A minibinder against a bacterial CopC domain-containing protein

The binder covers a long surface on its target, a bacterial CopC domain-containing protein. That surface runs from a hydrophobic helical segment near the N-terminus, across a loop with exposed phenylalanine and proline, to an arginine-rich patch and a neighbouring β-strand. The 64-residue binder meets it mainly with its own strands.

Target sequence: MTPLKLKRLILFGAVIFMISPSPARGHAFPMRSEPRVGRTIVTSPQKVTIWFDGELEAAFSTIAVYNSSKQRIDKGNGRVNPSDATVLEVEIPPLPAGTYRVHWSVVAKDTHRTEGDFPFTVEGKFP

Starting binder sequence: MELIKEIEVKINGKLLPAVAVLASIDDDGEPRYEFVAVDEDGETWRGAVLGTPDPDDQMSVSIQ

The two are predicted to dock like this:
Amino acid sequence: MTPLKLKRLILFGAVIFMISPSPARGHAFPMRSEPRVGRTIVTSPQKVTIWFDGELEAAFSTIAVYNSSKQRIDKGNGRVNPSDATVLEVEIPPLPAGTYRVHWSVVAKDTHRTEGDFPFTVEGKFP
Amino acid sequence: MELIKEIEVKINGKLLPAVAVLASIDDDGEPRYEFVAVDEDGETWRGAVLGTPDPDDQMSVSIQ
């Protein structure tokens, strides 16, 4: 059995265990975002919102938005929503047309950190 | 829409292959995949990826 075939067999076995009902506890991952991941939108949003599948520790959870030149452009007020500990949000100014990346880093209530980023694109008013 | 995809995830600073299985589709048709990765020590790492993964988009998972 080649090493590649063994690796794929192990991965398929892991998928079978994954489809069994088991809780994804200890780590928080996104359930939804606005703007949507990879979406092109025609109007500049007022904020970025990410809904997570678990409650977040506000003191250790962050969100930032960067332009294509890797400059941070959000308003610096990222937070876990005080009325909903599963929600991470940050306000952004009106954005010119271009591609932006949302970077998030969160700690779940069980003290585990997850992080990631995703793009969205703002289209200009003209063609 | 693929039911099973091979993606890459970063676990403790290392890029690992992971298998992502379609877990849900929202009312806009946006998918959410749940993934599992197995590291060199045989430990399993589980998570989720929102949207259709781009090969150039990577998710970092750091666990203490």

All structures here are modelled, and every effect on binding is a computed judgement of the predicted interface, not a measurement. Each mutant is made from and compared with the reference, the best design so far, which is initially the starting binder. Target residues are always introduced by the word "target"; all others belong to the binder.

1. D26E+R46I+L50Q. In the reference, D26 forms salt bridges with target R32 and R36, R46 lies against target F17 and hydrogen-bonds to target S22, and L50 nestles among target P30, M31, R32 and V37. The combination is predicted to be strongly damaging. The mutant cannot be placed reliably on the target. A polar glutamine in leucine's largely nonpolar site is a plausible cause, though the other changes may contribute.

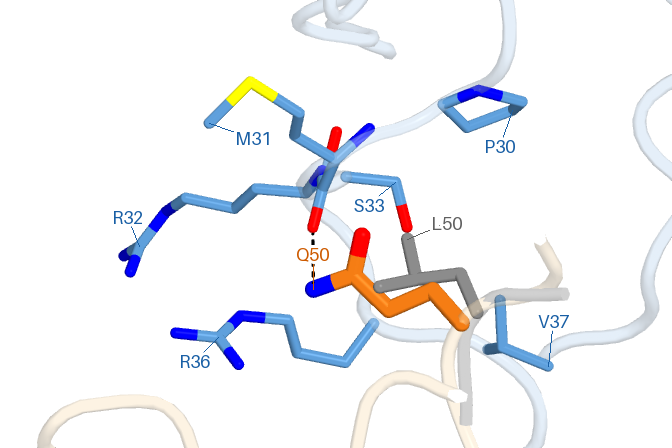
L50Q beside target P30, M31, R32 and V37, with the old side chain gray, the new one orange and target residues blue. Each close-up shows one of several predicted models, with close polar atoms joined by dashes; a bond that most other predictions lack is treated as absent in the text.

2. R32V+E34L+S60N. On strand 3, R32 pairs with target D53, hydrogen-bonds to the backbone of target P30 and rests on target M31, while E34 contacts target M18. S60, on strand 5, grazes target E115 and G116. The prediction is severe damage, and no dependable binding mode emerges. Valine has neither arginine's reach nor its charge, which may explain the loss.

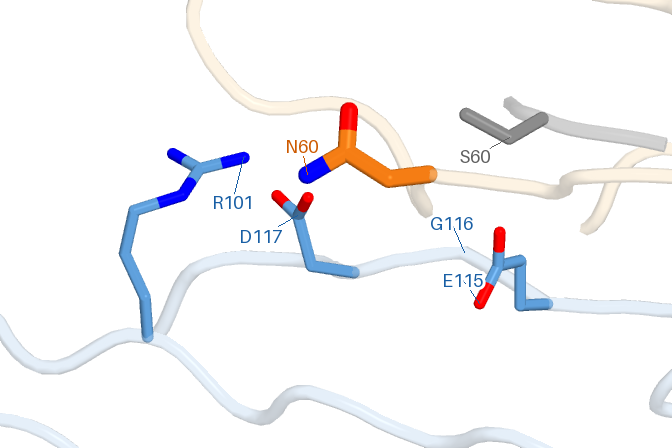
S60N near target E115, G116 and D117, with the mutant laid onto the earlier design's pose.

3. R32I+L50E+Q58E. R32 and L50 both contact target P30 and M31, and the loop residue Q58 just reaches target D117. These changes are predicted to be highly damaging, leaving the binder's position uncertain. Likely costs are the removal of the positive partner for target D53 and the burial of a carboxylate at position 50.

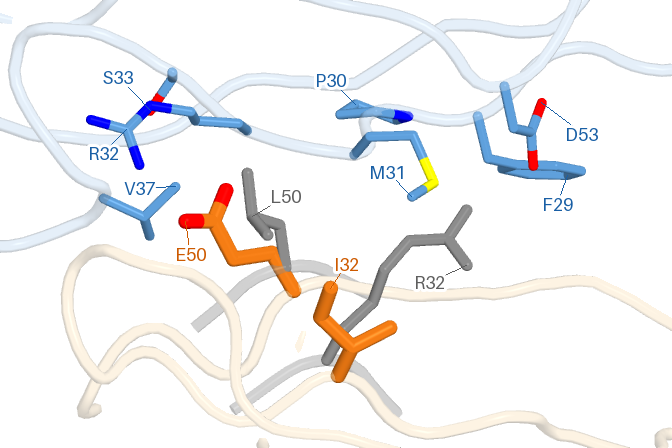
L50E and R32I near target P30, M31, V37 and D53, with the mutant laid onto the earlier design's pose.

4. V19M+R32M+R46W. V19, on strand 2, touches target L11 and V15; R32 pairs with target D53; R46 meets target F17 and S22. This mutant is predicted to be damaging. M19 finds no stable partner, and M32 and W46 only skim the surface. D28 gains a backbone hydrogen bond to target R39 and M59 reaches target F118, but these apparently do not make up for the loosened contacts.

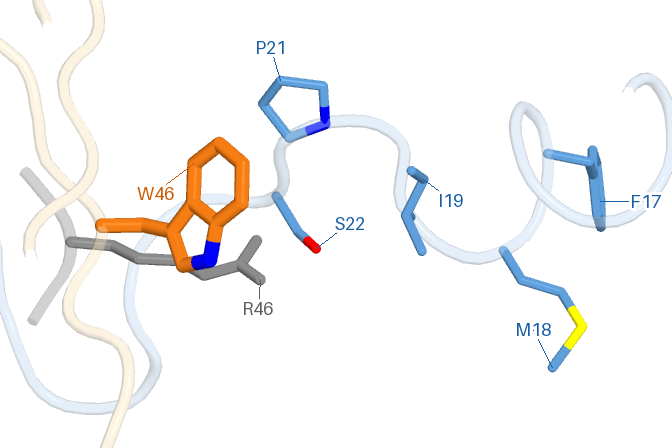
R46W beside target F17, M18, P21 and S22.

5. P17N+E34V+L50I. P17 brushes target K7 and L11, E34 rests on target M18, and L50 occupies the site around target M31 and V37. The changes are predicted to be tolerated, with no clear gain, so the reference stays. I50 keeps leucine's partners, V34 contacts target F17, and N17 has no lasting contact. Position 50 seems to accept another aliphatic side chain of the same size.

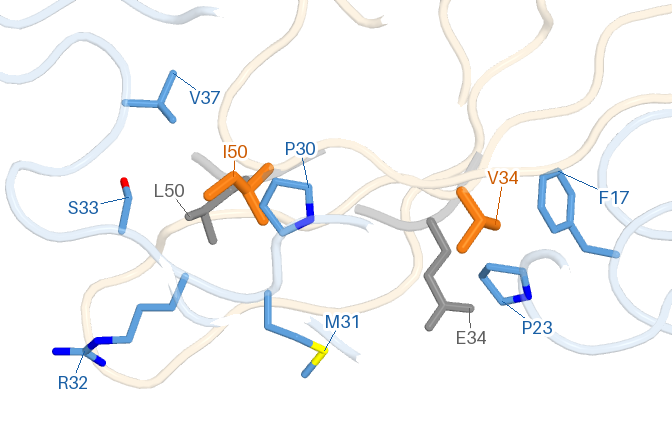
L50I and E34V with target F17, P30, M31, R32 and V37.

6. R32N+M59A+S62T. R32 bridges to target D53, the loop residue M59 has no consistent partner, and S62 lightly touches target R113 and T114. A strongly damaging effect is predicted, with no trustworthy model of the complex. Asparagine can donate hydrogen bonds, but a short, neutral side chain is probably a poor substitute for arginine here.

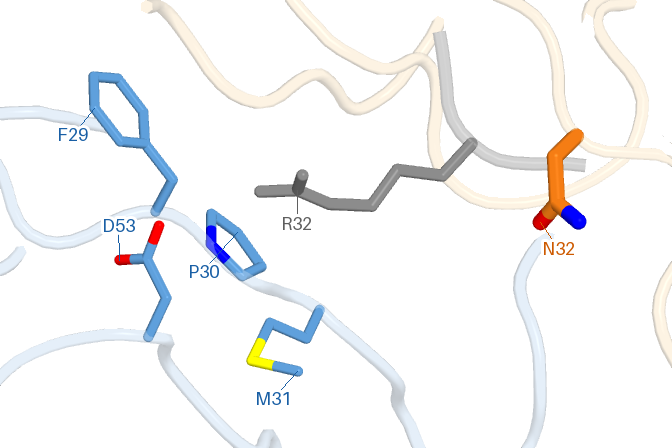
R32N with target F29, P30, M31 and D53.

7. V36I+A48V+S62T. V36 sits against target A14 and M18, A48 against target F29, and S62 close to target R113 and T114. The set is predicted to be neutral and is not carried forward. I36 contacts target F17, V48 stays on target F29, and T62 pairs its backbone with that of target E115. M59 settles against target P30, W104 and F118, while R32 loses its contacts. The gains may offset that loss.

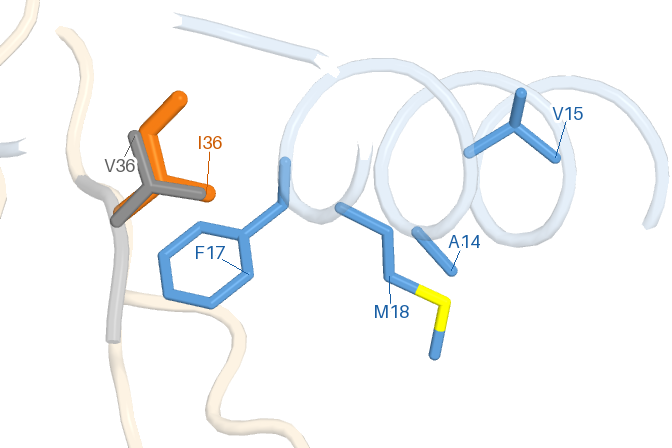
V36I beside target A14, V15, F17 and M18.

8. I4E+V21I+S62N. I4, on strand 1, has no regular target contact, V21 grazes target V15, and S62 skims target R113 and T114. This mutant is predicted to be advantageous and becomes the reference. N62 lies against target E115, with backbone pairing and further hydrogen bonding to it. E4 and I21 only brush the region around target A14. The asparagine amide is therefore the likeliest source of the gain, although it is not tested alone.

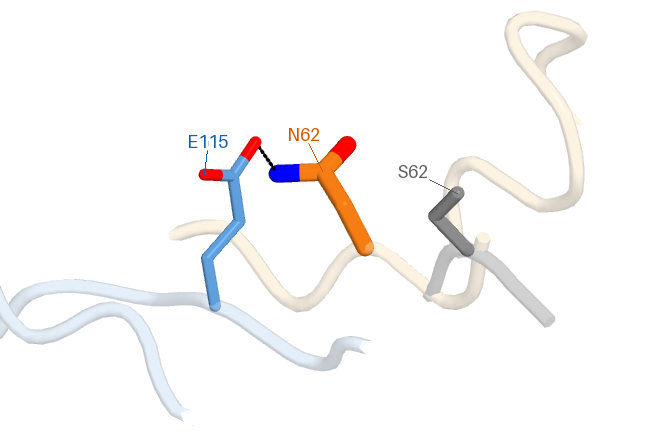
S62N beside target E115, with the old binder laid onto the new pose.

9. E30P+R32W+D57E. In the new reference, E30 pairs with target R36 and hydrogen-bonds to the backbone of target V37, R32 pairs with target D53, and D57 with target R101. The changes are predicted to be very damaging, and the binder finds no convincing placement. Proline may disturb strand 3 by removing a backbone hydrogen-bond donor, and tryptophan cannot replace arginine's salt bridge.

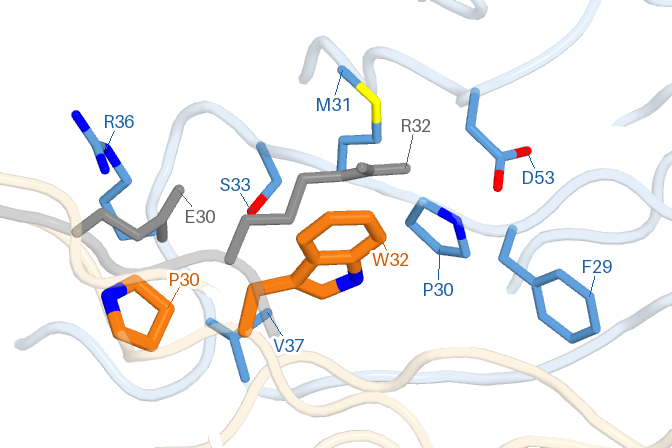
R32W and E30P with target P30, M31, R36, V37 and D53.

10. E43D+G47E+M59H. On strand 4, E43 forms a salt bridge with target R25 and G47 just meets target F29. M59 lightly contacts target V37, D117 and F118. Heavy damage is predicted, and the model is too uncertain to show new contacts. Glutamate may crowd the ring of target F29, and histidine may be too polar for methionine's surroundings.

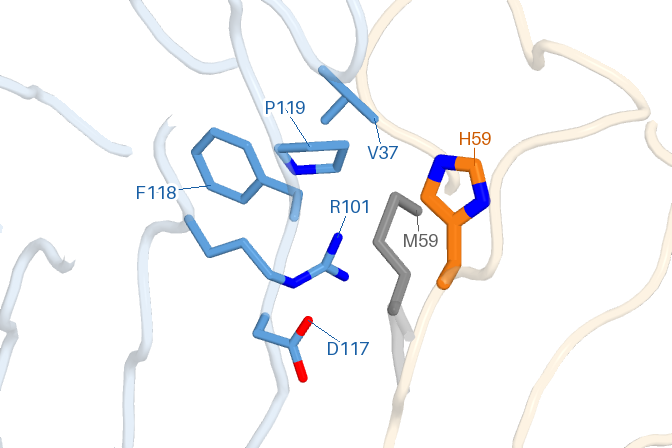
M59H among target V37, D117, F118 and P119.

11. E34K+E43N+A48V. E34 rests on target F17, E43 pairs with target R25, and A48 lies on target F29. Together the changes are predicted to be damaging. K34 and V48 keep those partners, but N43 disengages and R32 loses its hold on target P30, M31 and D53. R32 also lets go in mutant 7, which shares A48V, so the larger valine may displace it. Losing the E43 salt bridge as well could tip the balance, despite new hydrogen bonds from S60 to target D117.

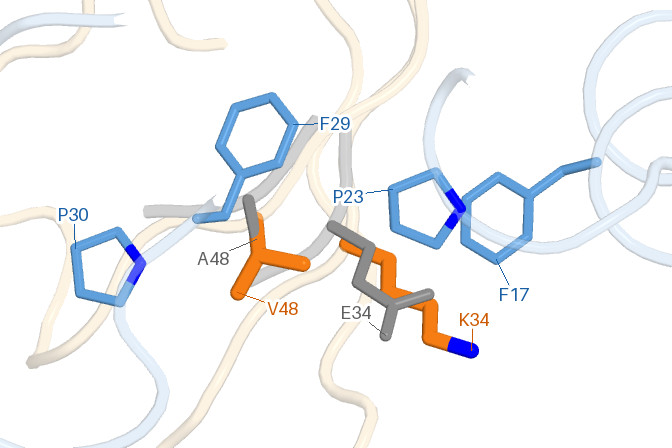
A48V and E34K with target F17, P23, F29 and P30.

12. D26N+R32M+N62A. D26 forms a salt bridge with target R36, R32 does so with target D53, and N62 hydrogen-bonds to target E115. The predicted effect is severely damaging. M32 retains only its packing against target M31, N26 barely reaches the target, and E30 also loses its salt bridge to target R36. A62 keeps the backbone pairing but lacks the amide's hydrogen bond. Packing alone seems unable to replace these polar interactions.

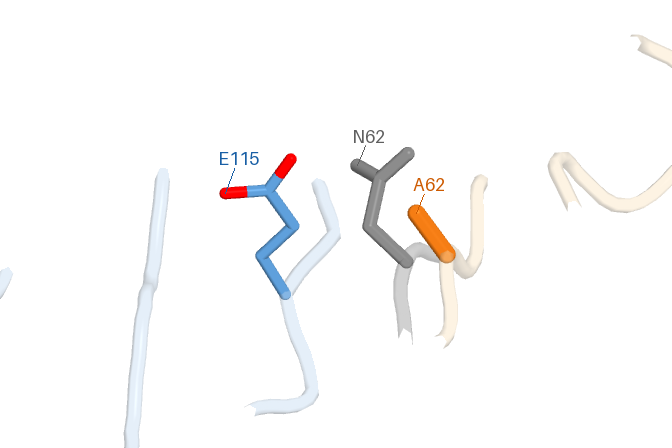
N62A beside target E115.

13. A48V+L50F+N62A. A48 contacts target F29, L50 lies along target P30 to S33 and V37, and N62 engages target E115. This combination is predicted to be strongly damaging. The new side chains keep the same neighbours, but the binder shifts. R32 loses its hydrogen bond to target P30, D57 parts from target R101, and A62 hydrogen-bonds only through its backbone. Added bulk on strand 4 may push the binder out of position, compounding the loss of the amide.

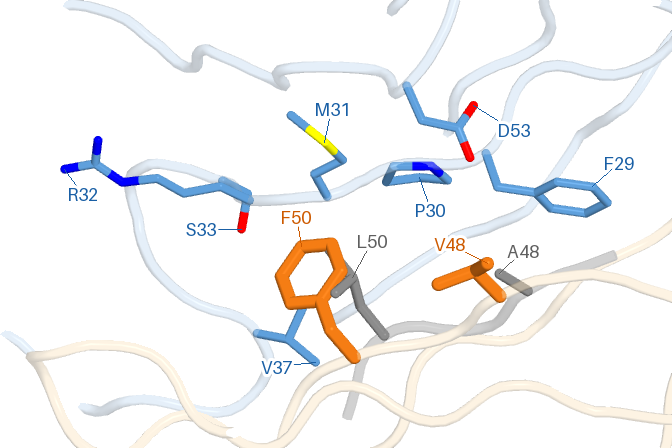
L50F and A48V with target F29, P30, M31, R32 and V37.

14. E6F+L15T+T52A. E6 grazes target L6, while L15 on strand 2 and T52 in a loop have no persistent target contacts. The changes are predicted to be strongly advantageous, and all three pass into the reference. A52 now sits against target V37, and the binder shifts. D57 trades target R101 for target G38, M59 meets target P30, and S60 hydrogen-bonds to the backbone of target D117. The smaller alanine may let its loop approach more closely. F6 and T15 make no stable contact, so the interface does not explain any part they play.

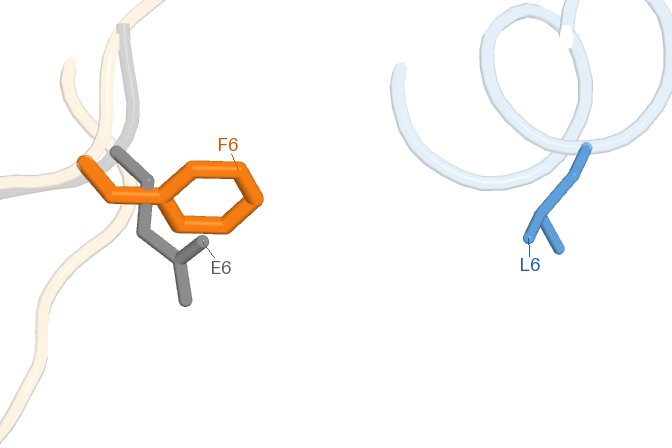
E6F near target L6.

15. E34L+R46W+S60E. In this reference, E34 lies on target M18, R46 on target F17, and S60 hydrogen-bonds to both the backbone and side chain of target D117. The mutant is predicted to be highly damaging. W46 contacts target F17 and P23, but L34 disengages, the binder moves, and A52 leaves target V37. Salt bridges from D28 to target R32 and from E30 to target R39 also break. E60 hydrogen-bonds only through its backbone and may repel target D117, while tryptophan's bulk could contribute to the shift.

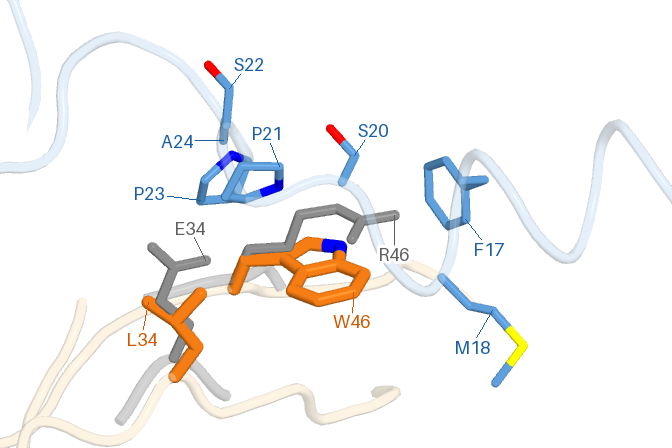
R46W and E34L beside target F17, M18, S22 and P23.

16. E4Q+V19A+R46S. E4 and V19 make glancing contact with target I10 and M18 respectively, and R46 rests on target F17. The changes are predicted to be tolerated, leaving the reference in place. S46 still contacts target F17, Q4 brushes target L11, and A19 has no regular partner. D28 takes over from E30 in pairing with target R39 and releases target R32. The three changed positions appear not to need their earlier side chains.

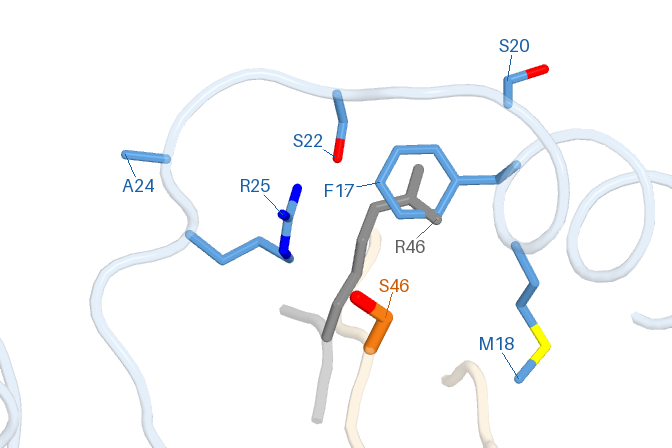
R46S with target F17, M18, S22 and R25.

The best design overall is mutant 14, which carries I4E+E6F+L15T+V21I+T52A+S62N. Relative to the start, these changes are predicted to be strongly advantageous, and the interface is modelled with confidence.

Final binder sequence: MELEKFIEVKINGKTLPAVAILASIDDDGEPRYEFVAVDEDGETWRGAVLGAPDPDDQMSVNIQ

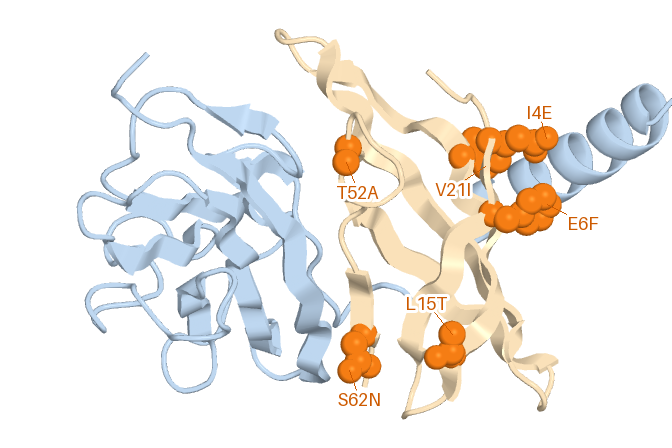
The whole final complex, with the target pale blue, the binder pale orange and side chains that differ from the start as orange spheres.

At the centre of this surface, the predictions favor closely fitted nonpolar contact. F35, A48, V61 and I63 gather around target F29, and L50 sits against target P30, M31, R32 and V37. Leucine or isoleucine suits position 50, whereas glutamine, glutamate and phenylalanine appear only in mutants predicted to be damaging. Nearby, the best design places a small alanine at 52 and a flexible methionine at 59 against target V37.

Around that centre, the predictions favor complementary charges and hydrogen bonds. Acidic D26, D28 and E30 face target R32, R36 and R39, and the binder's R32 reaches target D53. Every mutant that replaces this arginine is predicted to be damaging, though each carries other changes and mutant 7 suggests that its contacts can be offset. Strand 5 pairs with the backbone of target R113, E115 and D117, where compact, neutral polar residues, serine at 60 and asparagine at 62, add hydrogen bonds of their own.

The side facing the target's helical segment looks more permissive, accepting alanine at 19, valine at 34 and serine at 46. Since no change is tested alone, the cautions are inferences: avoid extra bulk at 48 and 50, tryptophan at 46, proline in strand 3, an acid facing target D117, and changes that remove the salt bridges at 26, 30 and 32.